# Editing a nanobody against a polyketide cyclase/dehydrase

The starting design is a 112-residue nanobody that sits against helices and adjoining loops of its target, a polyketide cyclase/dehydrase. All structures and outcomes here are computed predictions, unverified by measurement.

Target: MSENERLIQAPVPDVFDVLTDGWTYAAWVVGASRVRAVEPGWPQPGHRIHHSVGVWPALINDTTTVEQYEPNRFLQLRVRAWPTGEGQVEFVATDRGGQCHLVMREKAVKGPAAMVPQAALDPILSLRNTETLRRLALLVQRQT

Starting nanobody: EVQLVESGGGLVQAGGSLRLSCVASGITFTGGIMAWYRQPPGNERDWVATISAYYTQYADSVKGRFTVSRDNAKNTLYLQMNSLEPEDTATYYCWDLRNQIWGQGTLVTVSS

Computed backbone of the complex, before any changes:
């Protein structure tokens, strides 16, 4: 399981306003090209974002589903990328002096990517997710 | 205590307009997602409209007739309802995602 962390210069609730706004995902999630729809109940468990993954014109349309959600503390997502498989992504937030310490974890859970040893996959995910957290921080801090 | 209080409901003739307000108290801000829902008599609560810092979104049944807006300085969410139909009769609720709270509701009755 890859793990990335960042201290974001904003309160935890401000970070979660962005994390729980499915329409923002293309702005900060590396690899997410666009959001096509967000189910009105997002981010309650079982609700989905319909998105495109990849670079134009080689886009794959798929979904991200909420597995668990704890306001201002935890968000766990199931990311589908047919035909390559499924991944699990989770965010854990803690308050650190009025700022948000955010931990992002990711692993492959189904399909061809899940057959790759985590030791080979984790460095790739870590590079991508370092940039994802950087974009998230910029987006959150611009709102404040 | 965080509270949401809706107002502006009432009786209106079909084709008329109403503006609902939802005033938030105990909340320090707003850029987060808020929404309007409605519950017709004897039915389940249905989604009406959503507003975030970036977008608005509407149920198909109200597109072009209803407009959601927000004044963050006043901690107030609005729903402008135009061209009202009897099928719009419901108790209207506001919802705040950040705090996971509902308002108490305001009744809208549209007579034919």
């Amino acid at each position: 399981m890859s793990e990335n962390e960042r201290l974001i210069q904003a309160p935890v609730p401000d970070v979660f306003d962005v994390l729980t706004d499915g329409w923002t995902y293309a702005a900060w999630v590396v690899g997410a090209s666009r959001v096509r729809a967000v189910e009105p109940g997002w981010p309650q468990p079982g609700h989905r974002i319909h998105h495109s993954v990849g670079v134009w014109p080689a886009l794959i349309n798929d979904t991200t589903t909420v597995e668990q959600y704890e306001p201002n503390r935890f968000l766990q997502l199931r990311v589908r990328a047919w035909p390559t498989g499924e991944g699990q992504v989770e965010f854990v937030a803690t308050d650190r002096g009025g700022q948000c310490h955010l931990v992002m974890r990711e692993k492959a859970v189904k399909g061809p990517a899940a057959m790759v040893p985590q030791a080979a996959l984790d460095p790739i995910l870590s590079l991508r997710n370092t940039e994802t957290l950087r974009r998230l921080a910029l987006l959150v801090q611009r709102q404040t | 205590e965080v509270q949401l209080v809706e107002s502006g409901g009432g009786l209106v003739q079909a084709g008329g307009s109403l503006r609902l307000s939802c005033v938030a108290s105990g909340i320090t801000f707003t850029g987060g997602i808020m929404a309007w829902y409605r519950q017709p008599p004897g039915n389940e609560r249905d989604w009406v409209a959503t507003i975030s810092a970036y977008y608005t979104q509407y149920a198909d049944s109200v597109k072009g007739r209803f407009t959601v807006s927000r004044d963050n300085a006043k901690n107030t969410l609005y729903l402008q309802m135009n061209s009202l139909e009897p099928e719009d009769t419901a108790t209207y609720y506001c919802w705040d995602l950040r705090n996971q709270i509902w308002g108490q509701g305001t009744l809208v009755t549209v007579s034919s």

Numbering is sequential along each chain and follows no antibody scheme. All three binding loops (CDRs) take part. In CDR1, I33 rests on target D21. In CDR2, S52 and Y55 hydrogen-bond to that aspartate, Y54 to target Q143, and Q57 to target W23. In CDR3, L97 meets target P43, R98 forms salt bridges with target D14 and D17, and Q100 reaches target Q44 and P71. Framework W47 lies against target P40.

## Round 1: Y54H

Y54 lies against target T24, L139 and Q143. The Y54H variant is predicted to bind far worse, and no reliable pose emerges. In this setting, the smaller ring may not replace tyrosine's packing.

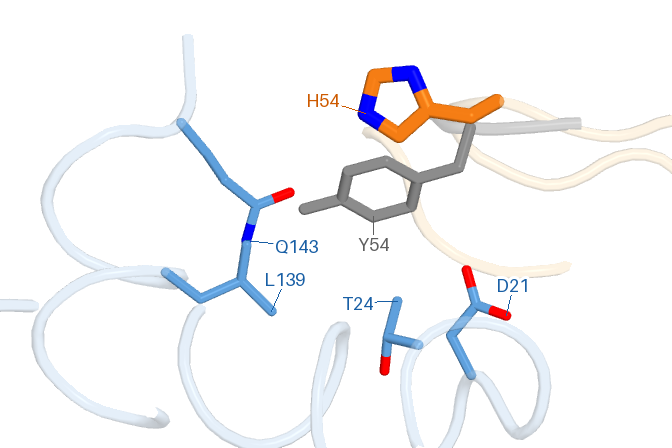
Y54H, with the old side chain gray, the new one orange, and target D21, T24, L139 and Q143 blue. Throughout, dashed lines are the polar contacts of just the one model drawn; a bond that most other predictions lack is treated as absent in the text.

## Round 2: G31F

G31, in CDR1, only grazes target D17. Once G31F is introduced, the predicted interaction strengthens. The new ring rests on target Q143, plausibly adding enough buried surface to offset a lost hydrogen bond between binder Y55 and target D21. This variant becomes the running best.

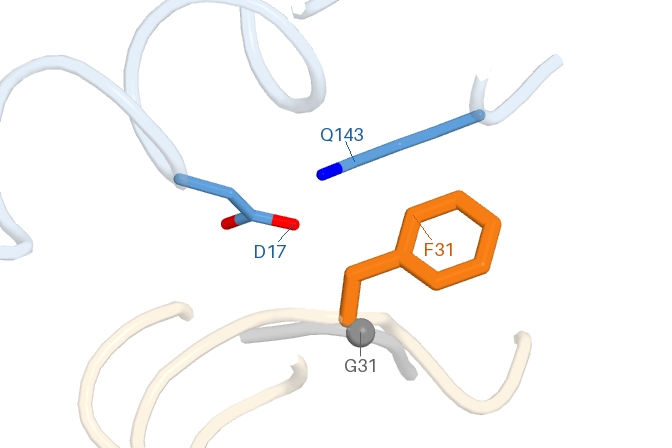
G31F beside target D17 and Q143.

## Round 3: F31S, Y54N, L97F

F31 touches target Q143, Y54 target T24 and L139, and L97 target P43. With these edits, predicted binding comes out far weaker than for the running best. No dependable pose results. Removing two aromatic rings may cost packing, but no edit can be singled out.

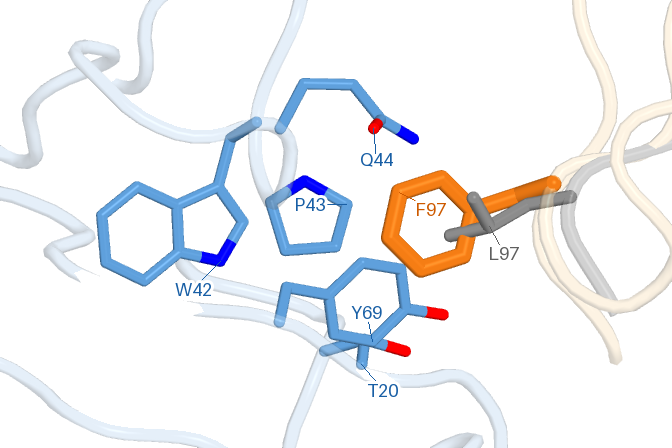
L97F overlaid on the earlier pose, near target W42, P43 and Y69.

## Round 4: Y55G

Y55 leans on target W23. The Y55G variant shows a large loss of predicted affinity and has no settled placement. Glycine leaves no side chain to meet the tryptophan and may loosen CDR2.

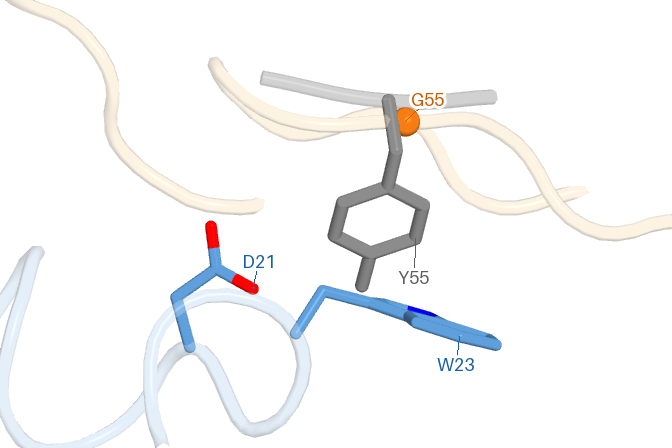
Y55G beside target D21 and W23.

## Round 5: L97M

L97 contacts P43 in a target loop. The L97M variant is expected to bind far worse. Its pose is uncertain, so contacts offer no explanation, though the longer, more flexible methionine may fit poorly.

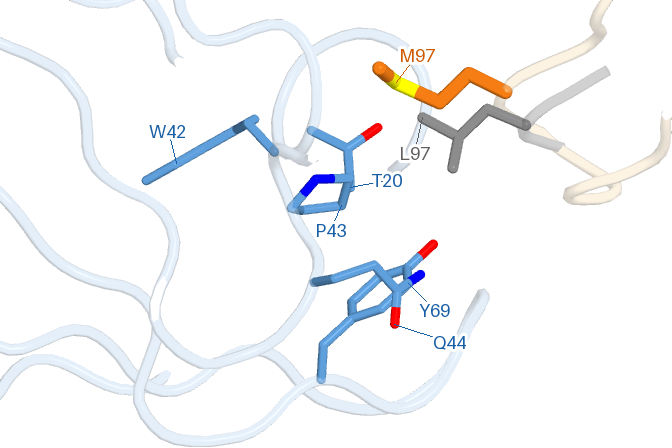
L97M near target W42, P43 and Y69.

## Round 6: T30G, Y54H, L97N

T30 brushes target D17, Y54 covers target T24 and L139, and L97 meets target P43. Once these edits are introduced, the modelled interaction strengthens greatly.

N97 keeps the proline contact and adds a hydrogen bond to target Y69, which leucine's side chain cannot make. G30 still only brushes D17, but the neighbouring F31 backbone now bonds to that aspartate, perhaps because glycine lets CDR1 adjust. H54 scarcely reaches target Q143.

Y54H was harmful alone, so its companions may compensate for it or change its surroundings. All three edits carry forward, their individual contributions unresolved.

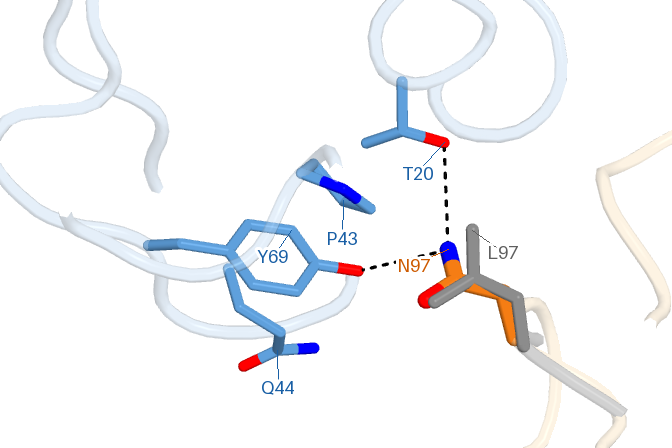
L97N among target T20, P43, Q44 and Y69.

## Round 7: F31W

F31 rests on target Q143 and T144, while its backbone bonds to target D17. With F31W, predicted binding comes out about equal to the running best. The backbone bond survives but the ring contacts disappear, suggesting that the bond matters more here. F31 stays.

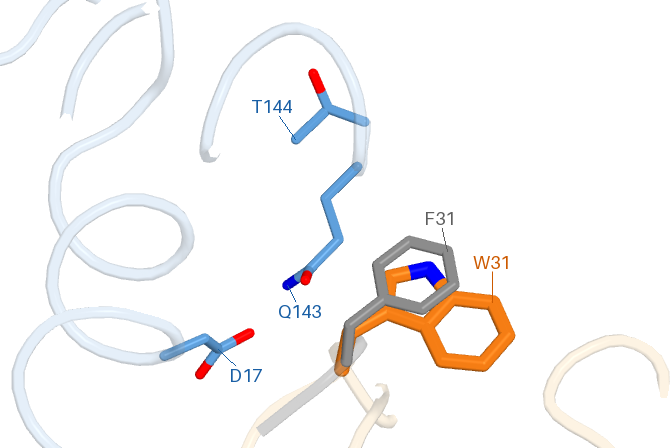
F31W beside target D17, Q143 and T144.

## Round 8: G32E, Y55A, R98K

The G32 backbone bonds to target D17, Y55 touches target W23, and R98 pairs with target D14 and D17 while resting on P13. Together, the edits bring a large predicted affinity loss, with no trustworthy pose. Glutamate may repel the target's aspartates, and lysine may bridge them less well than arginine, but the effects cannot be separated.

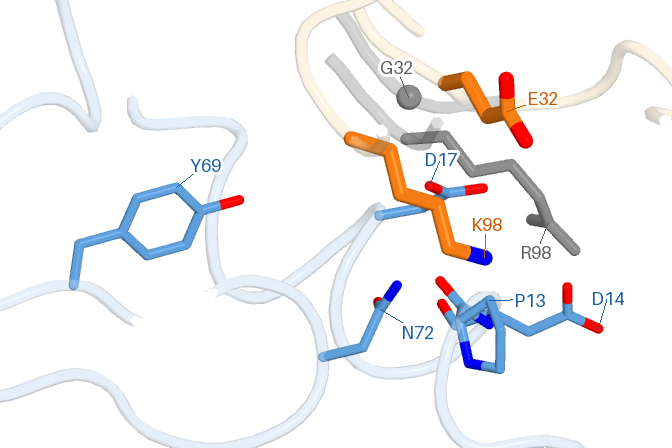
R98K and G32E overlaid on the earlier pose, near target P13, D14 and D17.

## Round 9: R98H

R98 offers a positive charge to D14 and D17 on a target helix. The R98H variant is predicted to bind far worse. Histidine touches target P13, D14 and D17 and hydrogen-bonds to D17, but the salt bridges vanish. Binder N97 also loses target P43 and Y69. A shorter, mostly neutral side chain probably cannot anchor CDR3 on this acidic patch.

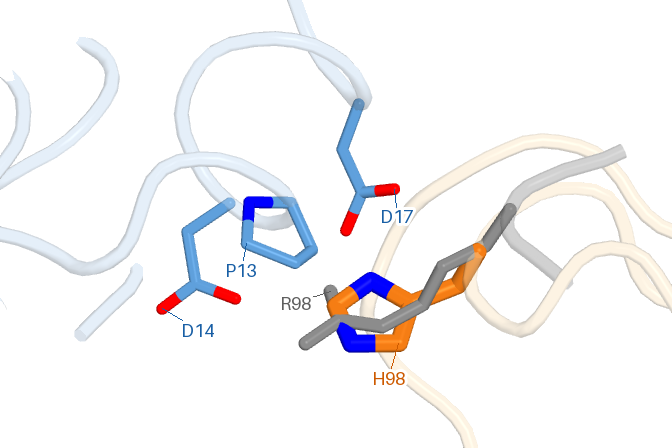
R98H against target P13, D14 and D17.

## Round 10: G30D

G30 lies just within reach of target D17. Once G30D is introduced, the computed interaction weakens sharply, leaving no reliable pose. Aspartate may repel the nearby target acid or restrict the loop's backbone.

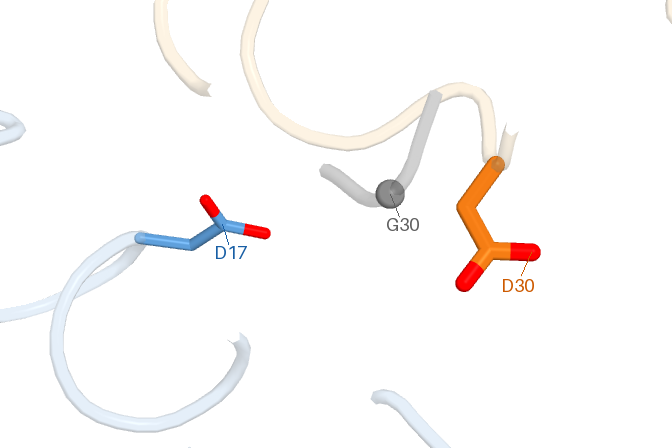
G30D near target D17.

## Round 11: S52F, H54F, R98Q

S52 hydrogen-bonds to target D21, H54 grazes target Q143, and R98 bridges target D14 and D17. With these edits, predicted binding comes out much weaker than for the running best. The variant cannot be placed with confidence. Losing serine's hydroxyl and arginine's charge could both hurt against these aspartates.

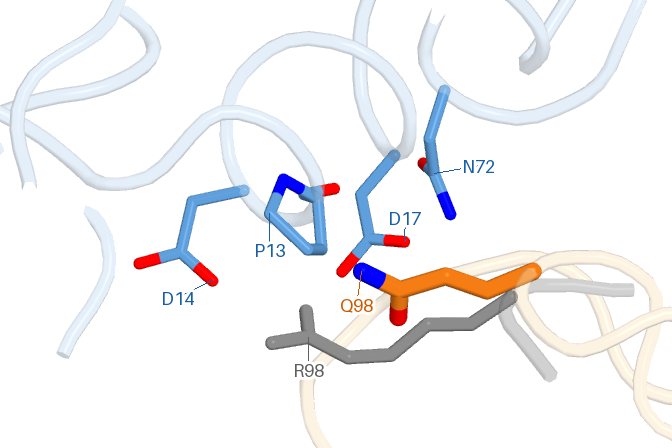
R98Q overlaid on the earlier pose, near target P13, D14 and D17.

## Round 12: R98V

R98 reaches along target P13 to D14 and D17. The R98V variant shows a steep drop in predicted affinity and no convincing pose. Short, uncharged valine cannot form salt bridges, which supports the view that this position needs reach and charge.

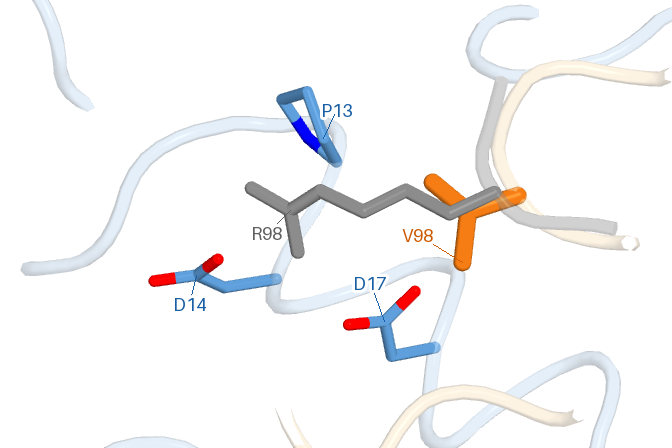
R98V overlaid on the earlier pose, beside target P13, D14 and D17.

## Round 13: Y55A

Y55 still sits against target W23. The Y55A variant is predicted to bind better. Alanine keeps that contact, while binder H54 gains a hydrogen bond to target D21 and packing against T24. A methyl group may let CDR2 settle closer without the looseness of glycine. The edit carries forward, and its presence in round 8 shows how a combination can hide a useful change.

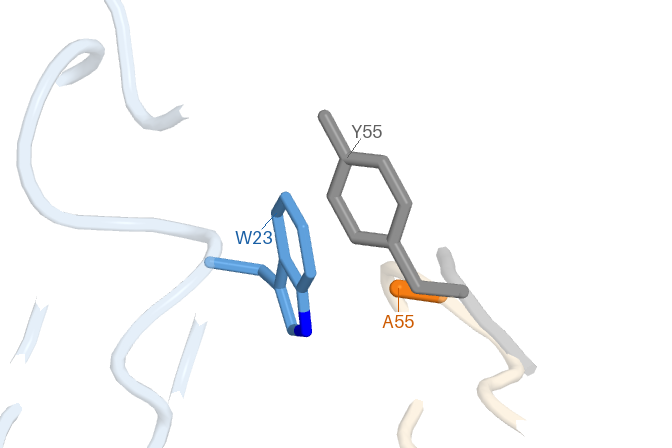
Y55A beside target W23.

## Round 14: F31R, H54Y, N97D

F31 now contacts target D14, D17, V18, Q143 and T144. H54 bonds to target D21 and Q143, and N97 to target Y69. Once these edits are introduced, the predicted interaction weakens greatly.

R31 keeps its backbone bond to target D17 but packs only against Q143. Y54 covers target T24, L139 and Q143 without histidine's hydrogen bonds, and binder G32 loses its bond to target D17. D97 preserves asparagine's contacts, so the damage may lie mainly in CDR1 and CDR2, although the added negative charge could contribute.

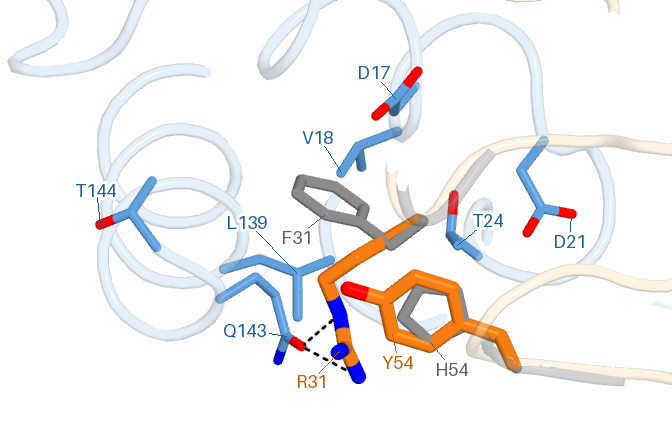
F31R and H54Y among target D17, D21, T24, L139 and Q143.

## Round 15: G30R, A55H, R98Y

G30 skims target D17, A55 touches target W23, and R98 pairs with target D14 and D17. With these edits, modelled binding comes out far weaker than for the running best, and the pose is unresolved. Losing R98 is a plausible cause, though added bulk at the other positions may also matter.

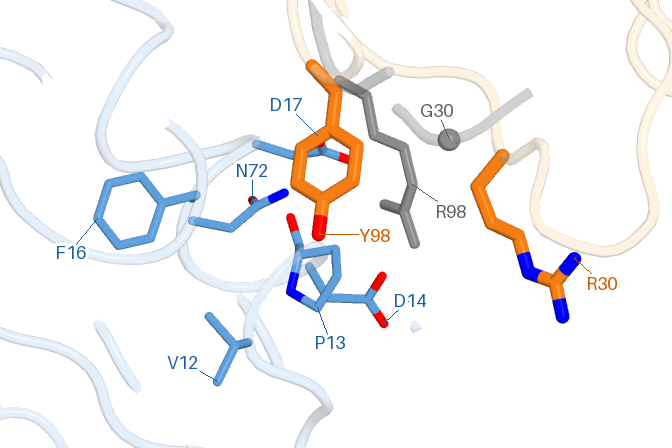
R98Y and G30R overlaid on the earlier pose, near target P13, D14 and D17.

## Round 16: G30D

G30 makes only glancing contact with target D17, now in a binder carrying A55. G30D again gives a large predicted affinity loss and no dependable pose. The change in CDR2 apparently does not make aspartate acceptable here.

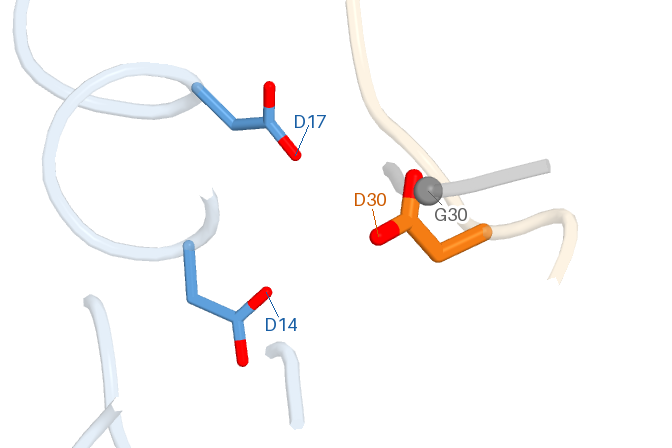
G30D near target D14 and D17.

## Round 17: F31L, G32S, Q100G

F31 spans target D14, D17, V18, Q143 and T144, the F31 and G32 backbones bond to target D17, and Q100 touches target P71. The variant is predicted to bind far worse and has no clear placement. Leucine may fill the space less well, serine may distort CDR1, and glycine removes a contacting side chain, but none is tested alone.

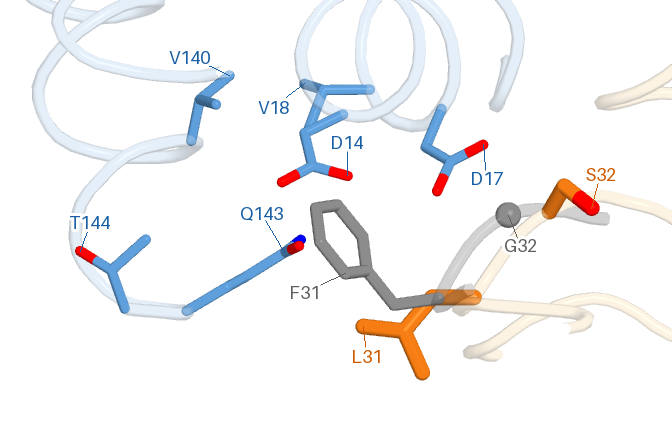
F31L and G32S near target D17, V18, Q143 and T144.

## The final design and what the target wants

The overall best is the round 13 design, which carries T30G, G31F, Y54H, Y55A and L97N. It is predicted to bind far better than the start, with a confidently modelled interface.

Final nanobody: EVQLVESGGGLVQAGGSLRLSCVASGITFGFGIMAWYRQPPGNERDWVATISAHATQYADSVKGRFTVSRDNAKNTLYLQMNSLEPEDTATYYCWDNRNQIWGQGTLVTVSS

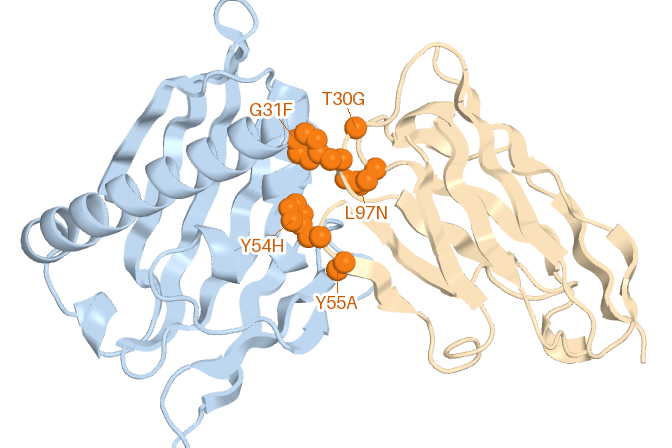
The final complex, with the target pale blue, the binder pale orange, and side chains changed from the start as orange spheres.

The predictions favor a binder that complements the target's aspartates. Arginine at binder position 98 pairs with target D14 and D17, the backbones of binder residues 31 and 32 bond to D17, and binder S52 and H54 bond to target D21. Histidine's value at 54 appears to depend on the accompanying edits.

Around this polar core, they favor an aromatic ring at 31 flanked by glycines, alanine at 55 against target W23, and asparagine at 97 reaching target Y69. Binder I33, W47 and Q57 add contacts but are never varied.

The single edits argue against replacing R98, or placing aspartate at 30, glycine at 55 or methionine at 97. On this surface, well-placed charge and hydrogen bonds appear to count for more than side-chain bulk.